Target: TonB C-terminal domain-containing protein from Chitinophagaceae.

Target sequence: MITLSSVTLAQKDTTIQSTADSIFQKVDLEAAFPGGNAGWRKYLENNLNAEVPAVNGARPRTYTVIIQFIVDTSGNLSDFKALTNHGFGMEQEVTRVIIKGPKWEPAIHNGRKVKAFRKQPVTFQVNRE

Starting nanobody, numbered sequentially along the chain: QVQLVESGGGSVQAGGSLRLSCAASGSTSGINIMGWYRQAPGKQRELVAAITRGGSAAYADFVKGRFTISRDNAKNTVYLQMNSLKPEDTAVYYCKARRGEFDGSFTGDDYWGQGTQVTVSS

Predicted structure:
């Protein structure tokens, strides 16, 4: 009598998590702006209009905007969604800056470029004038 | 230290146009936002428009469509083209420059011009 343990192979543990049709939420290396955090900060320094909330009447305080988007394997950006709703034009300004910027470096998962979500925070500080 | 000098103010009739200029001099490296504020007598100073080094402009609702801010980075100069002027646009207009670094938030030193008078007659 053959024991079932000798016949039962872990055959479909080769079930490959499909990367071709999926948009990854968690990855080994997230999609990144060219030059990493330093490149991102320099880009915002030159291109984010930090006066947008003030010109639209926002009260003095700190606001953190979070924009979600998809970065594909070629670095193209799509599917922009604001995850915050502070208003005063902030979400639109951060989205505009991201759209007008360069392609991003794709996310890496299991050594391969993958299509993945990216959540990017940007903080506005509104000061009294 | 940064010095800002405004020019181009004056008196016009309602419906007229003026072009304000603001030239920055001194230690202008790192100036990344320039803009215009205005203050009418007895009122708080209010932001009119601002522009980044990269050319992104923002406008207060009360001036949108009538005013255009622009910037010549080679000359460290910001302009405000004001069209279809109304008596309520009468104010002293101040140039502002922000030398800023982005280190979690956008902060830095602010520099102000001495202002130029704009008067719009009905």
């Amino acid at each position: 009598m053959i024991t079932l343990s000798s016949v039962t192979l872990a055959q479909k543990d080769t079930t490959i998590q499909s990367t071709a049709d999926s948009i990854f939420q968690k990855v080994d290396l997230e999609a990144a702006f060219p030059g990493g955090n330093a490149g991102w900060r320099k880009y915002l320094e030159n291109n984010l209009n930090a006066e947008v909330p003030a010109v639209n009447g926002a009260r003095p305080r700190t606001y953190t905007v979070i924009i979600q988007f998809i970065v594909d394997t070629s670095g193209n950006l799509s599917d922009f969604k604001a995850l915050t709703n502070h208003g005063f034009g902030m979400e639109q300004e951060v989205t505009r800056v991201i759209i007008k910027g360069p392609k991003w470096e794709p996310a890496i998962h299991n050594g391969r470029k993958v299509k993945a979500f990216r959540k990017q925070p940007v903080t506005f500080q509104v000061n009294r004038e | 230290q940064v010095q800002l000098v405004e020019s181009g103010g004056g008196s016009v009739q309602a419906g007229g146009s003026l072009r304000l200029s603001c030239a920055a001099s001194g230690s202008t490296s790192g100036i990344n936002i320039m803009g215009w504020y205005r203050q009418a007598p007895g009122k708080q100073r209010e932001l009119v428009a601002a522009i980044t080094r990269g050319g992104s402009a923002a406008y207060a609702d009360f001036v949108k469509g009538r005013f255009t801010i622009s910037r010549d980075n080679a000359k460290n100069t910001v302009y405000l083209q004001m069209n279809s002027l109304k008596p309520e646009d009468t104010a002293v207009y101040y140039c502002k420059a922000r030398r800023g670094e982005f280190d979690g938030s956008f902060t830095g030193d602010d520099y102000w011009g001495q202002g130029t008078q704009v008067t719009v007659s009905s």

All structures and binding outcomes here are computed predictions, with no experimental measurements behind them.

## Step 1

Q: True or false: relative to the starting sequence, I33L/Y59W, in CDR1 and CDR2, is predicted to favor binding.

A: False; it is predicted to disfavor binding. Binder I33 packs against target A50 and E51, whereas leucine keeps only E51. Tryptophan at 59, like tyrosine, just grazes target V55 and N56. Binder S105 gains contact with target T123, but the starting design remains the parent sequence.

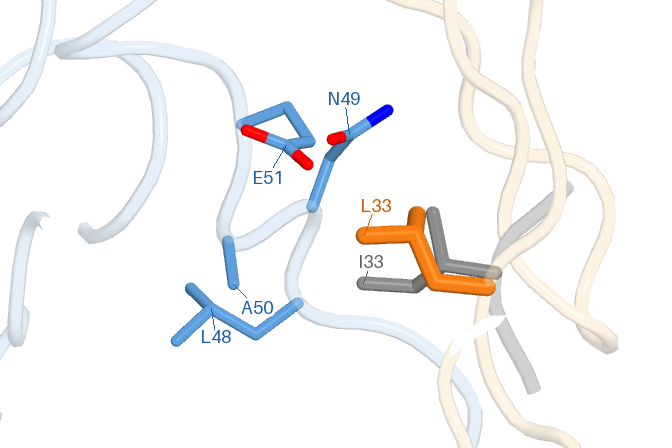
I33L beside target L48, N49, A50 and E51, with the old side chain gray, the new one orange and target residues blue. These views use one predicted model apiece and draw its polar contacts as dashes; the text goes by what most predictions agree on, which may be fewer bonds.

## Step 2

Q: Which way does predicted affinity move with T52S/E101K, in CDR2 and CDR3?

A: Upward, and both mutations enter the parent sequence. Binder T52 rests against target N47 and N49; the smaller serine stays on N49 and hydrogen-bonds to the N47 backbone. Position 101 only brushes target E45 either way, though lysine may relieve charge repulsion. Binder I33 loses target A50 and binder S105 gains target T123, just as in step 1, so those shifts alone decide neither outcome.

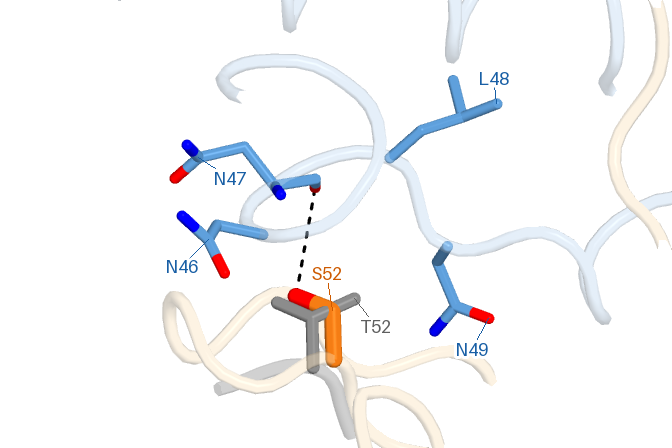
T52S with target N46, N47, L48 and N49.

## Step 3

Q: Tell me if G100P/K101R, both in CDR3, compromises predicted binding.

A: Yes, predicted binding is badly compromised, and the pair is dropped. Proline packs on target E45, which glycine hardly reaches, while arginine keeps the charge and marginal E45 contact of lysine. These contacts do not explain the loss; the loop may need the backbone freedom of glycine.

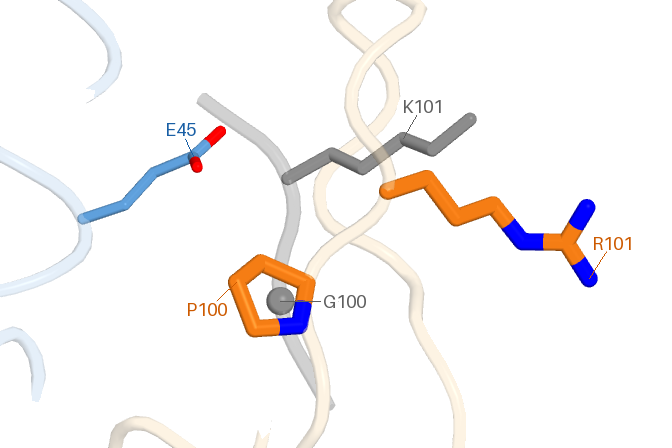
G100P/K101R with target E45.

## Step 4

Q: Categorise the predicted effect of R53H/S56A in CDR2: affinity-enhancing, affinity-reducing or affinity-neutral.

A: Affinity-enhancing in the prediction, so both are carried forward. Histidine still packs on target N46, trading the hydrogen bond made by arginine for one between backbones. Alanine keeps its backbone bond to target N49 but gives up serine's bonds to target E93 and R96, and binder G54 loses its bond to target K100. Those peripheral bonds seem dispensable, perhaps because exposed polar groups bond just as well to water.

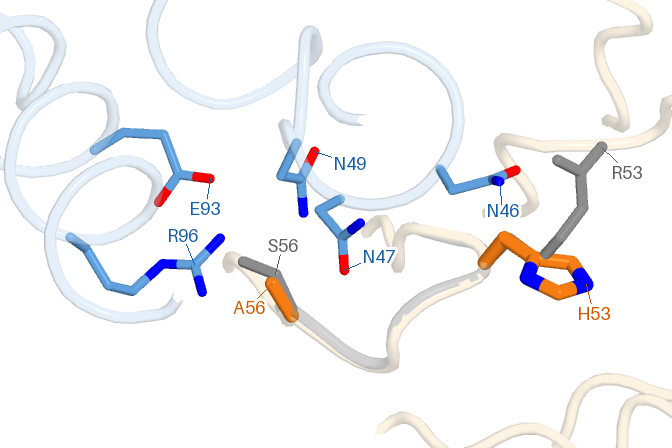
R53H/S56A with target N46, N47, N49, E93 and R96.

## Step 5

Q: True or false: F102D/D103I, in CDR3, would favor predicted binding over the parent sequence.

A: False; it is predicted to disfavor binding heavily and is not kept. Binder F102 packs on target L44, E45 and V122, and its backbone bonds to E45. Aspartate holds no lasting contact, plausibly being too short and too acidic for this partly hydrophobic patch. Binder R98 also loses its salt bridge to target E129. The gains, including I103 packing on target R41 where aspartate barely reached, do not compensate.

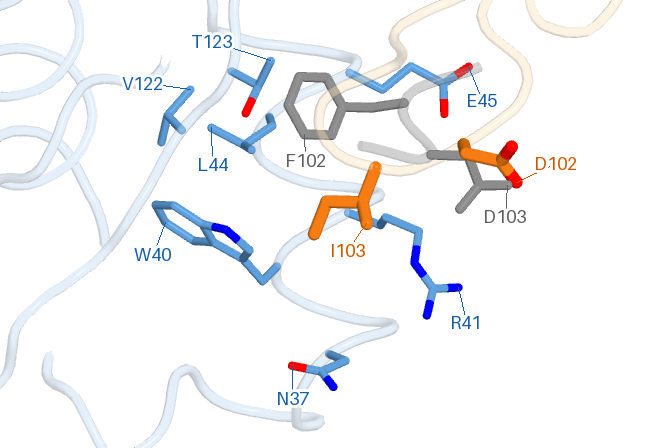
F102D/D103I with target R41, L44, E45, V122 and T123.

## Step 6

Q: Where does predicted affinity go with I51F/D110K, in CDR2 and CDR3?

A: Far downward, so the parent sequence stands. Binder D110 lies near the like-charged target E129, which makes lysine look attractive, and binder I51 scarcely meets target N49. Yet the mutant cannot be placed on the target with confidence. Position 51 usually points into a nanobody's core, so a bulky ring there could mask any benefit from the charge swap.

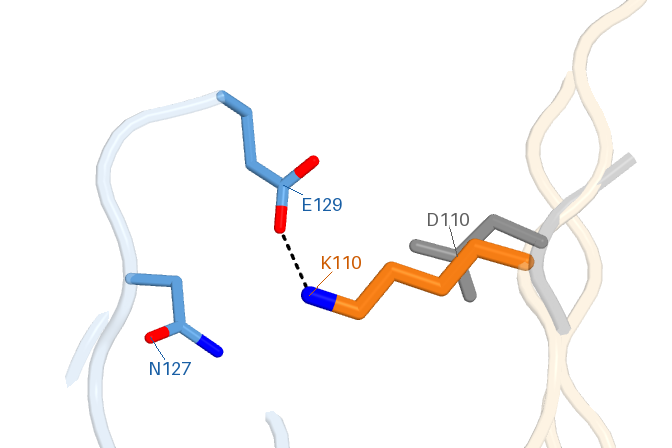
D110K with target N127 and E129.

## Step 7

Q: Is predicted binding compromised by I51R/G54A, both in CDR2?

A: Yes, severely, and neither is retained. Arginine grazes target N49 as isoleucine does. Alanine preserves glycine's backbone bond with target N46 and adds packing on target N47, while the salt bridge from binder R98 to target E129 disappears. A charge at the normally buried position 51, or a methyl group in a tight turn, may strain CDR2.

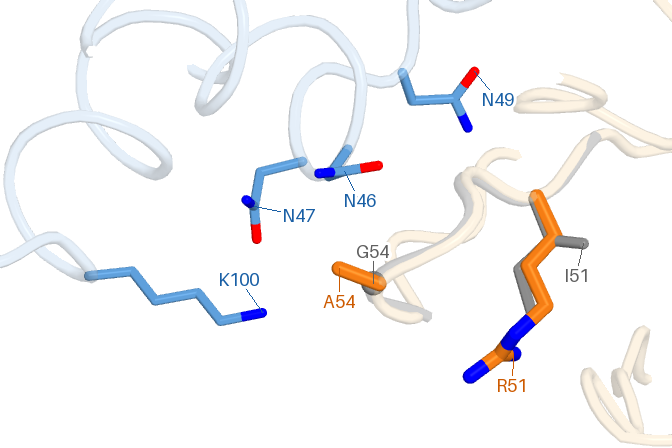
I51R/G54A with target N46, N47, N49 and K100.

## Step 8

Q: Is A50L/K101N, in CDR2 and CDR3, predicted to be affinity-enhancing, affinity-reducing or affinity-neutral?

A: Strongly affinity-reducing in the prediction, and it is set aside. Binder A50 packs on target E51 and bonds through its backbone to target N49, while binder K101 only skims target E45. No reliable complex emerges for the mutant. Leucine may be too large for so close an approach, although the lost positive charge could also matter.

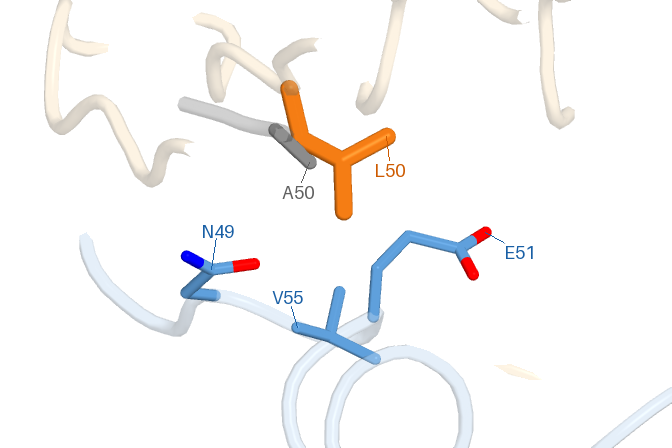
A50L with target N49, E51 and V55.

## Step 9

Q: True or false: A56L/F106V, in CDR2 and CDR3, is expected to favor binding.

A: False; expected binding is much weaker, and the parent sequence is unchanged. Binder A56 makes a backbone bond to target N49, and binder F106 packs on target E45 and A50. The mutant's placement is uncertain, so explanations are tentative: leucine may crowd the CDR2 contact, or valine may be too short to replace the ring.

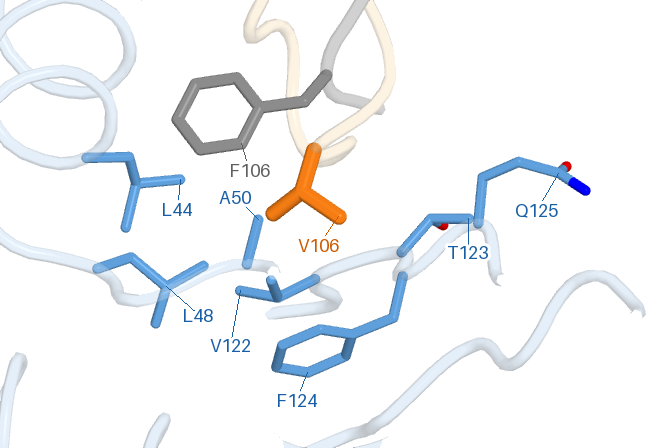
F106V with target L44, L48, A50 and V122 to Q125.

## Step 10

Q: In which direction does I51F/Y59N, in CDR2, move predicted affinity?

A: Steeply downward, and it is discarded. Binder I51 barely reaches target N49, and binder Y59 lightly brushes target V55 and N56, yet replacing them leaves no trustworthy pose. I51F also appears in step 6, which casts suspicion on it without isolating it. A residue with little target contact may still support the loop that binds.

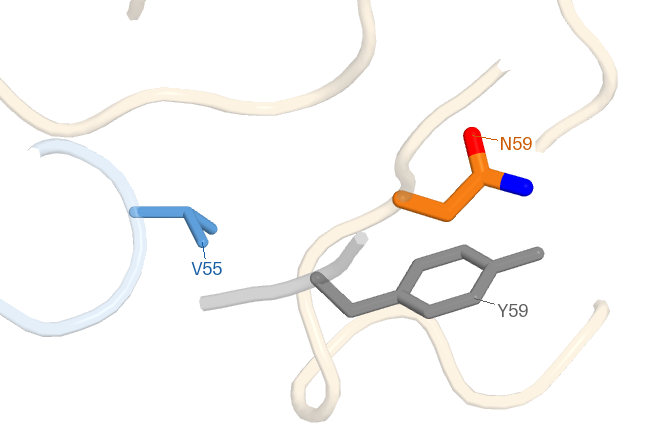
Y59N with target V55.

## Step 11

Q: Tell me whether H53L/K96H, in CDR2 and CDR3, compromises modelled binding.

A: Yes, modelled binding suffers greatly, and the pair goes no further. In the parent sequence, binder H53 packs on and backbone-bonds with target N46, and binder K96 forms salt bridges to target E51 and E129. The mutant has no dependable pose. Shorter and mostly uncharged, histidine is probably a poor partner for those glutamates, though H53L may share the blame.

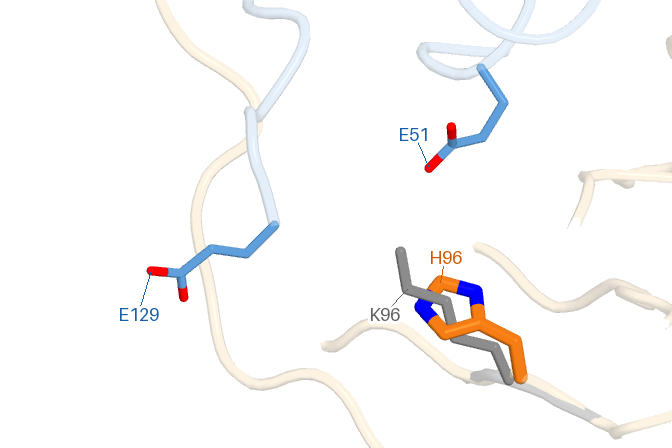
K96H with target E51 and E129.

## Step 12

Q: Classify F102Y/F106L, both in CDR3, by prediction: affinity-enhancing, affinity-reducing or affinity-neutral.

A: Predicted to be affinity-enhancing, it becomes the parent sequence. Tyrosine keeps phenylalanine's packing on target L44 and E45 and the backbone bond to E45. It exchanges target V122 for R41 and adds a hydrogen bond to the target T123 backbone, so its hydroxyl may anchor the ring. Leucine at 106 still packs on target E45 and A50, so a ring appears unnecessary there.

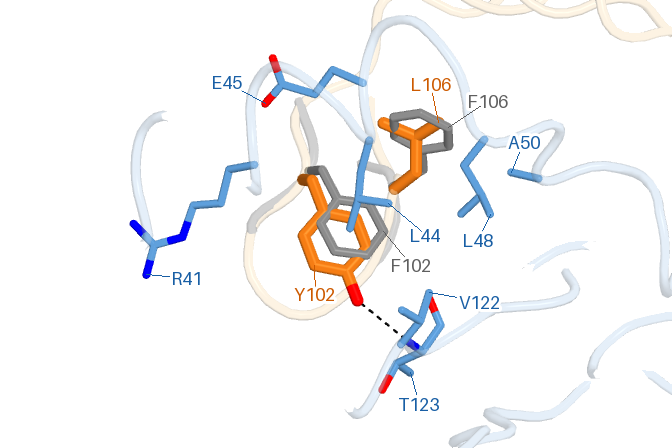
F102Y/F106L with target R41, L44, E45, A50, V122 and T123.

## Step 13

Q: True or false: Y102T/T107N, in CDR3, would favor modelled binding.

A: False; modelled binding weakens, and the parent sequence stays. Threonine retains none of tyrosine's contacts, presumably for lack of reach, while position 107 just skims target Q125 before and after. Binder S105 lets go of target T123 and Q125, and binder L106 of target E45. Binder I33 and S52 gain contacts around target N47, N49 and E51, but CDR3 has loosened.

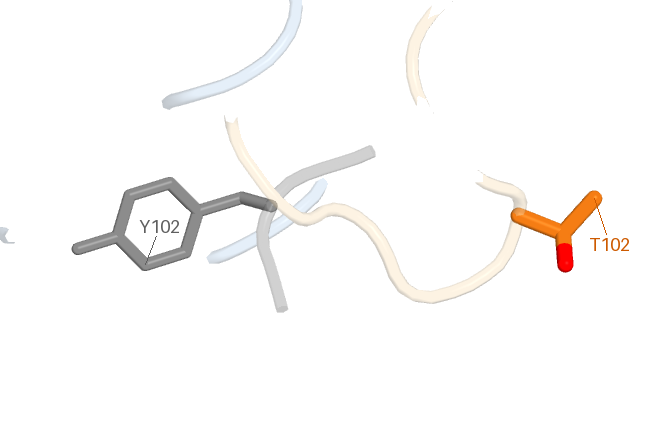
Y102T, with the old binder laid onto the new pose and no target residue near enough to draw.

## Step 14

Q: Which way does expected affinity shift with A56S/Y102F, two reversions in CDR2 and CDR3?

A: Sharply downward, so both are rejected. Serine regains its bonds to target E93 and R96, but phenylalanine only grazes target R41 and E45, losing tyrosine's packing and hydrogen bonds. Binder S105 also loses its bond to target Q125. Phenylalanine packs well in earlier designs containing binder F106, so the hydroxyl may matter more alongside L106.

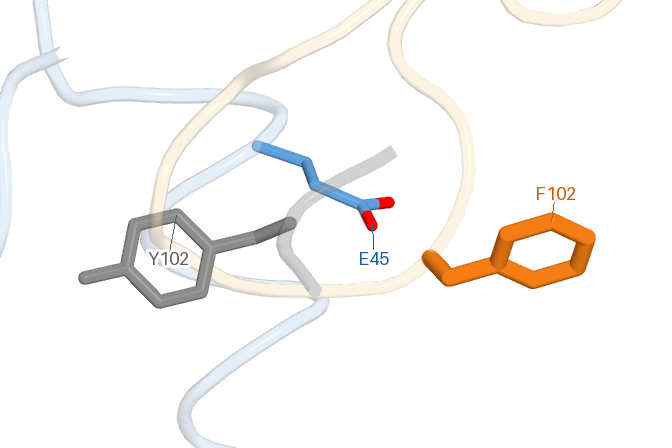
Y102F with target E45, the old binder laid onto the new pose.

## Step 15

Q: Does S52T/G100T, in CDR2 and CDR3, compromise predicted binding?

A: Yes, by a wide margin, and it is not adopted. Position 52 still packs on target N49, and position 100 still barely meets target E45. Binder I33 gains target A50, while binder S105 loses its bond to target Q125. Such small shifts hardly explain the drop, but together with step 3 it suggests that CDR3 needs a flexible glycine at 100.

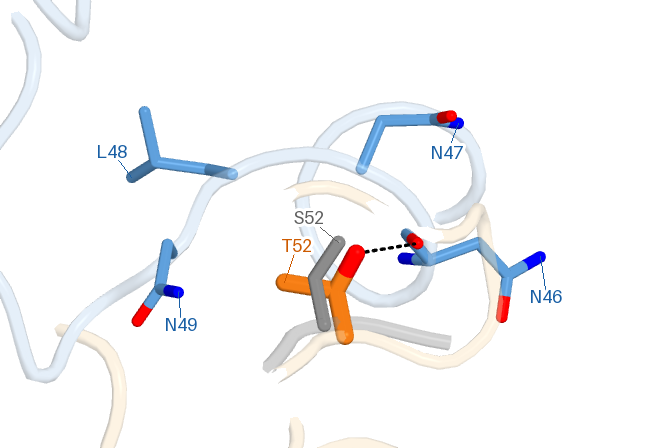
S52T with target N46, N47, L48 and N49.

## Step 16

Q: Categorise the modelled effect of I33V/T107E, in CDR1 and CDR3: affinity-enhancing, affinity-reducing or affinity-neutral.

A: Strongly affinity-reducing as modelled, so the parent sequence holds. Valine, like isoleucine, only brushes target L48 to E51. Glutamate loses threonine's faint contact with target Q125, and binder Y102 gains packing on target V122. The contacts offer little explanation, though extra negative charge may suit this glutamate-bearing surface poorly.

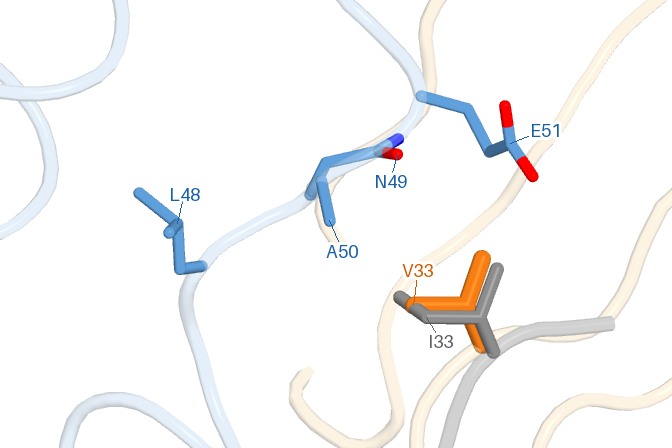
I33V with target L48, N49, A50 and E51.

## Step 17

Q: True or false: A58N/Y102F, in CDR2 and CDR3, is predicted to favor binding.

A: False; predicted binding falls steeply, with no convincing pose, and the pair is dropped. Binder A58 lightly touches target N49, V52 and V55, where a larger polar residue may fit badly. Y102F again removes the hydroxyl that can bond to the target T123 backbone. This agrees with step 14, although neither step tests that mutation alone.

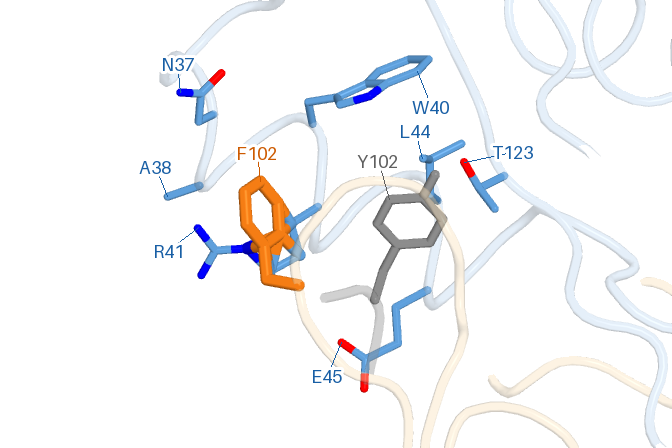
Y102F with target R41, L44, E45 and T123.

## What the predictions favor

The best design comes from step 12 and carries T52S/R53H/S56A/E101K/F102Y/F106L. It has a confidently modelled interface and is predicted to bind far better than the start.

Final sequence: QVQLVESGGGSVQAGGSLRLSCAASGSTSGINIMGWYRQAPGKQRELVAAISHGGAAAYADFVKGRFTISRDNAKNTVYLQMNSLKPEDTAVYYCKARRGKYDGSLTGDDYWGQGTQVTVSS

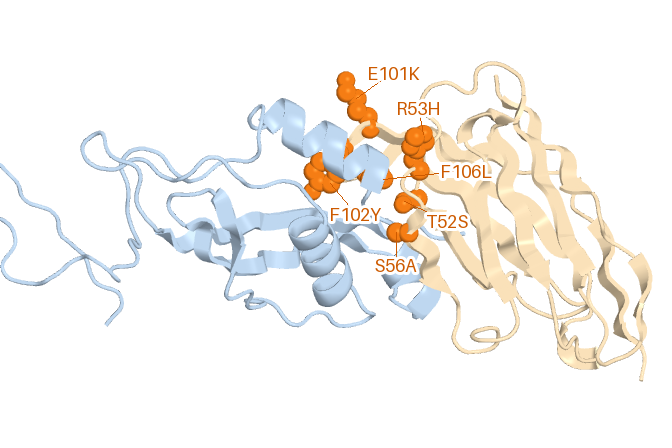
The final complex, with the target pale blue, the binder pale orange and side chains that differ from the start as orange spheres.

Mutations come in pairs throughout, so preferences at single positions are inferences. Along target N46 to E51, the predictions favor a compact CDR2 that bonds through its backbone: small residues at binder A50, S52, G54 and A56, with H53 against target N46.

In CDR3, they favor tyrosine at 102, long enough to lie on target R41, L44 and E45 and bond to the T123 backbone. Leucine at 106 covers target E45 and A50, and binder S105 bonds to target Q125. Binder K96 supplies positive charge for target E51 and E129. The framework contributes too, with binder L47 on target E51, A54 and V55, and binder Y37 on target E129.

The predictions argue against short polar residues at binder 102, bulk at 50 or 56, loss of the charge at 96, and replacement of binder I51 or G100, which barely meet the target but may shape the loops that do.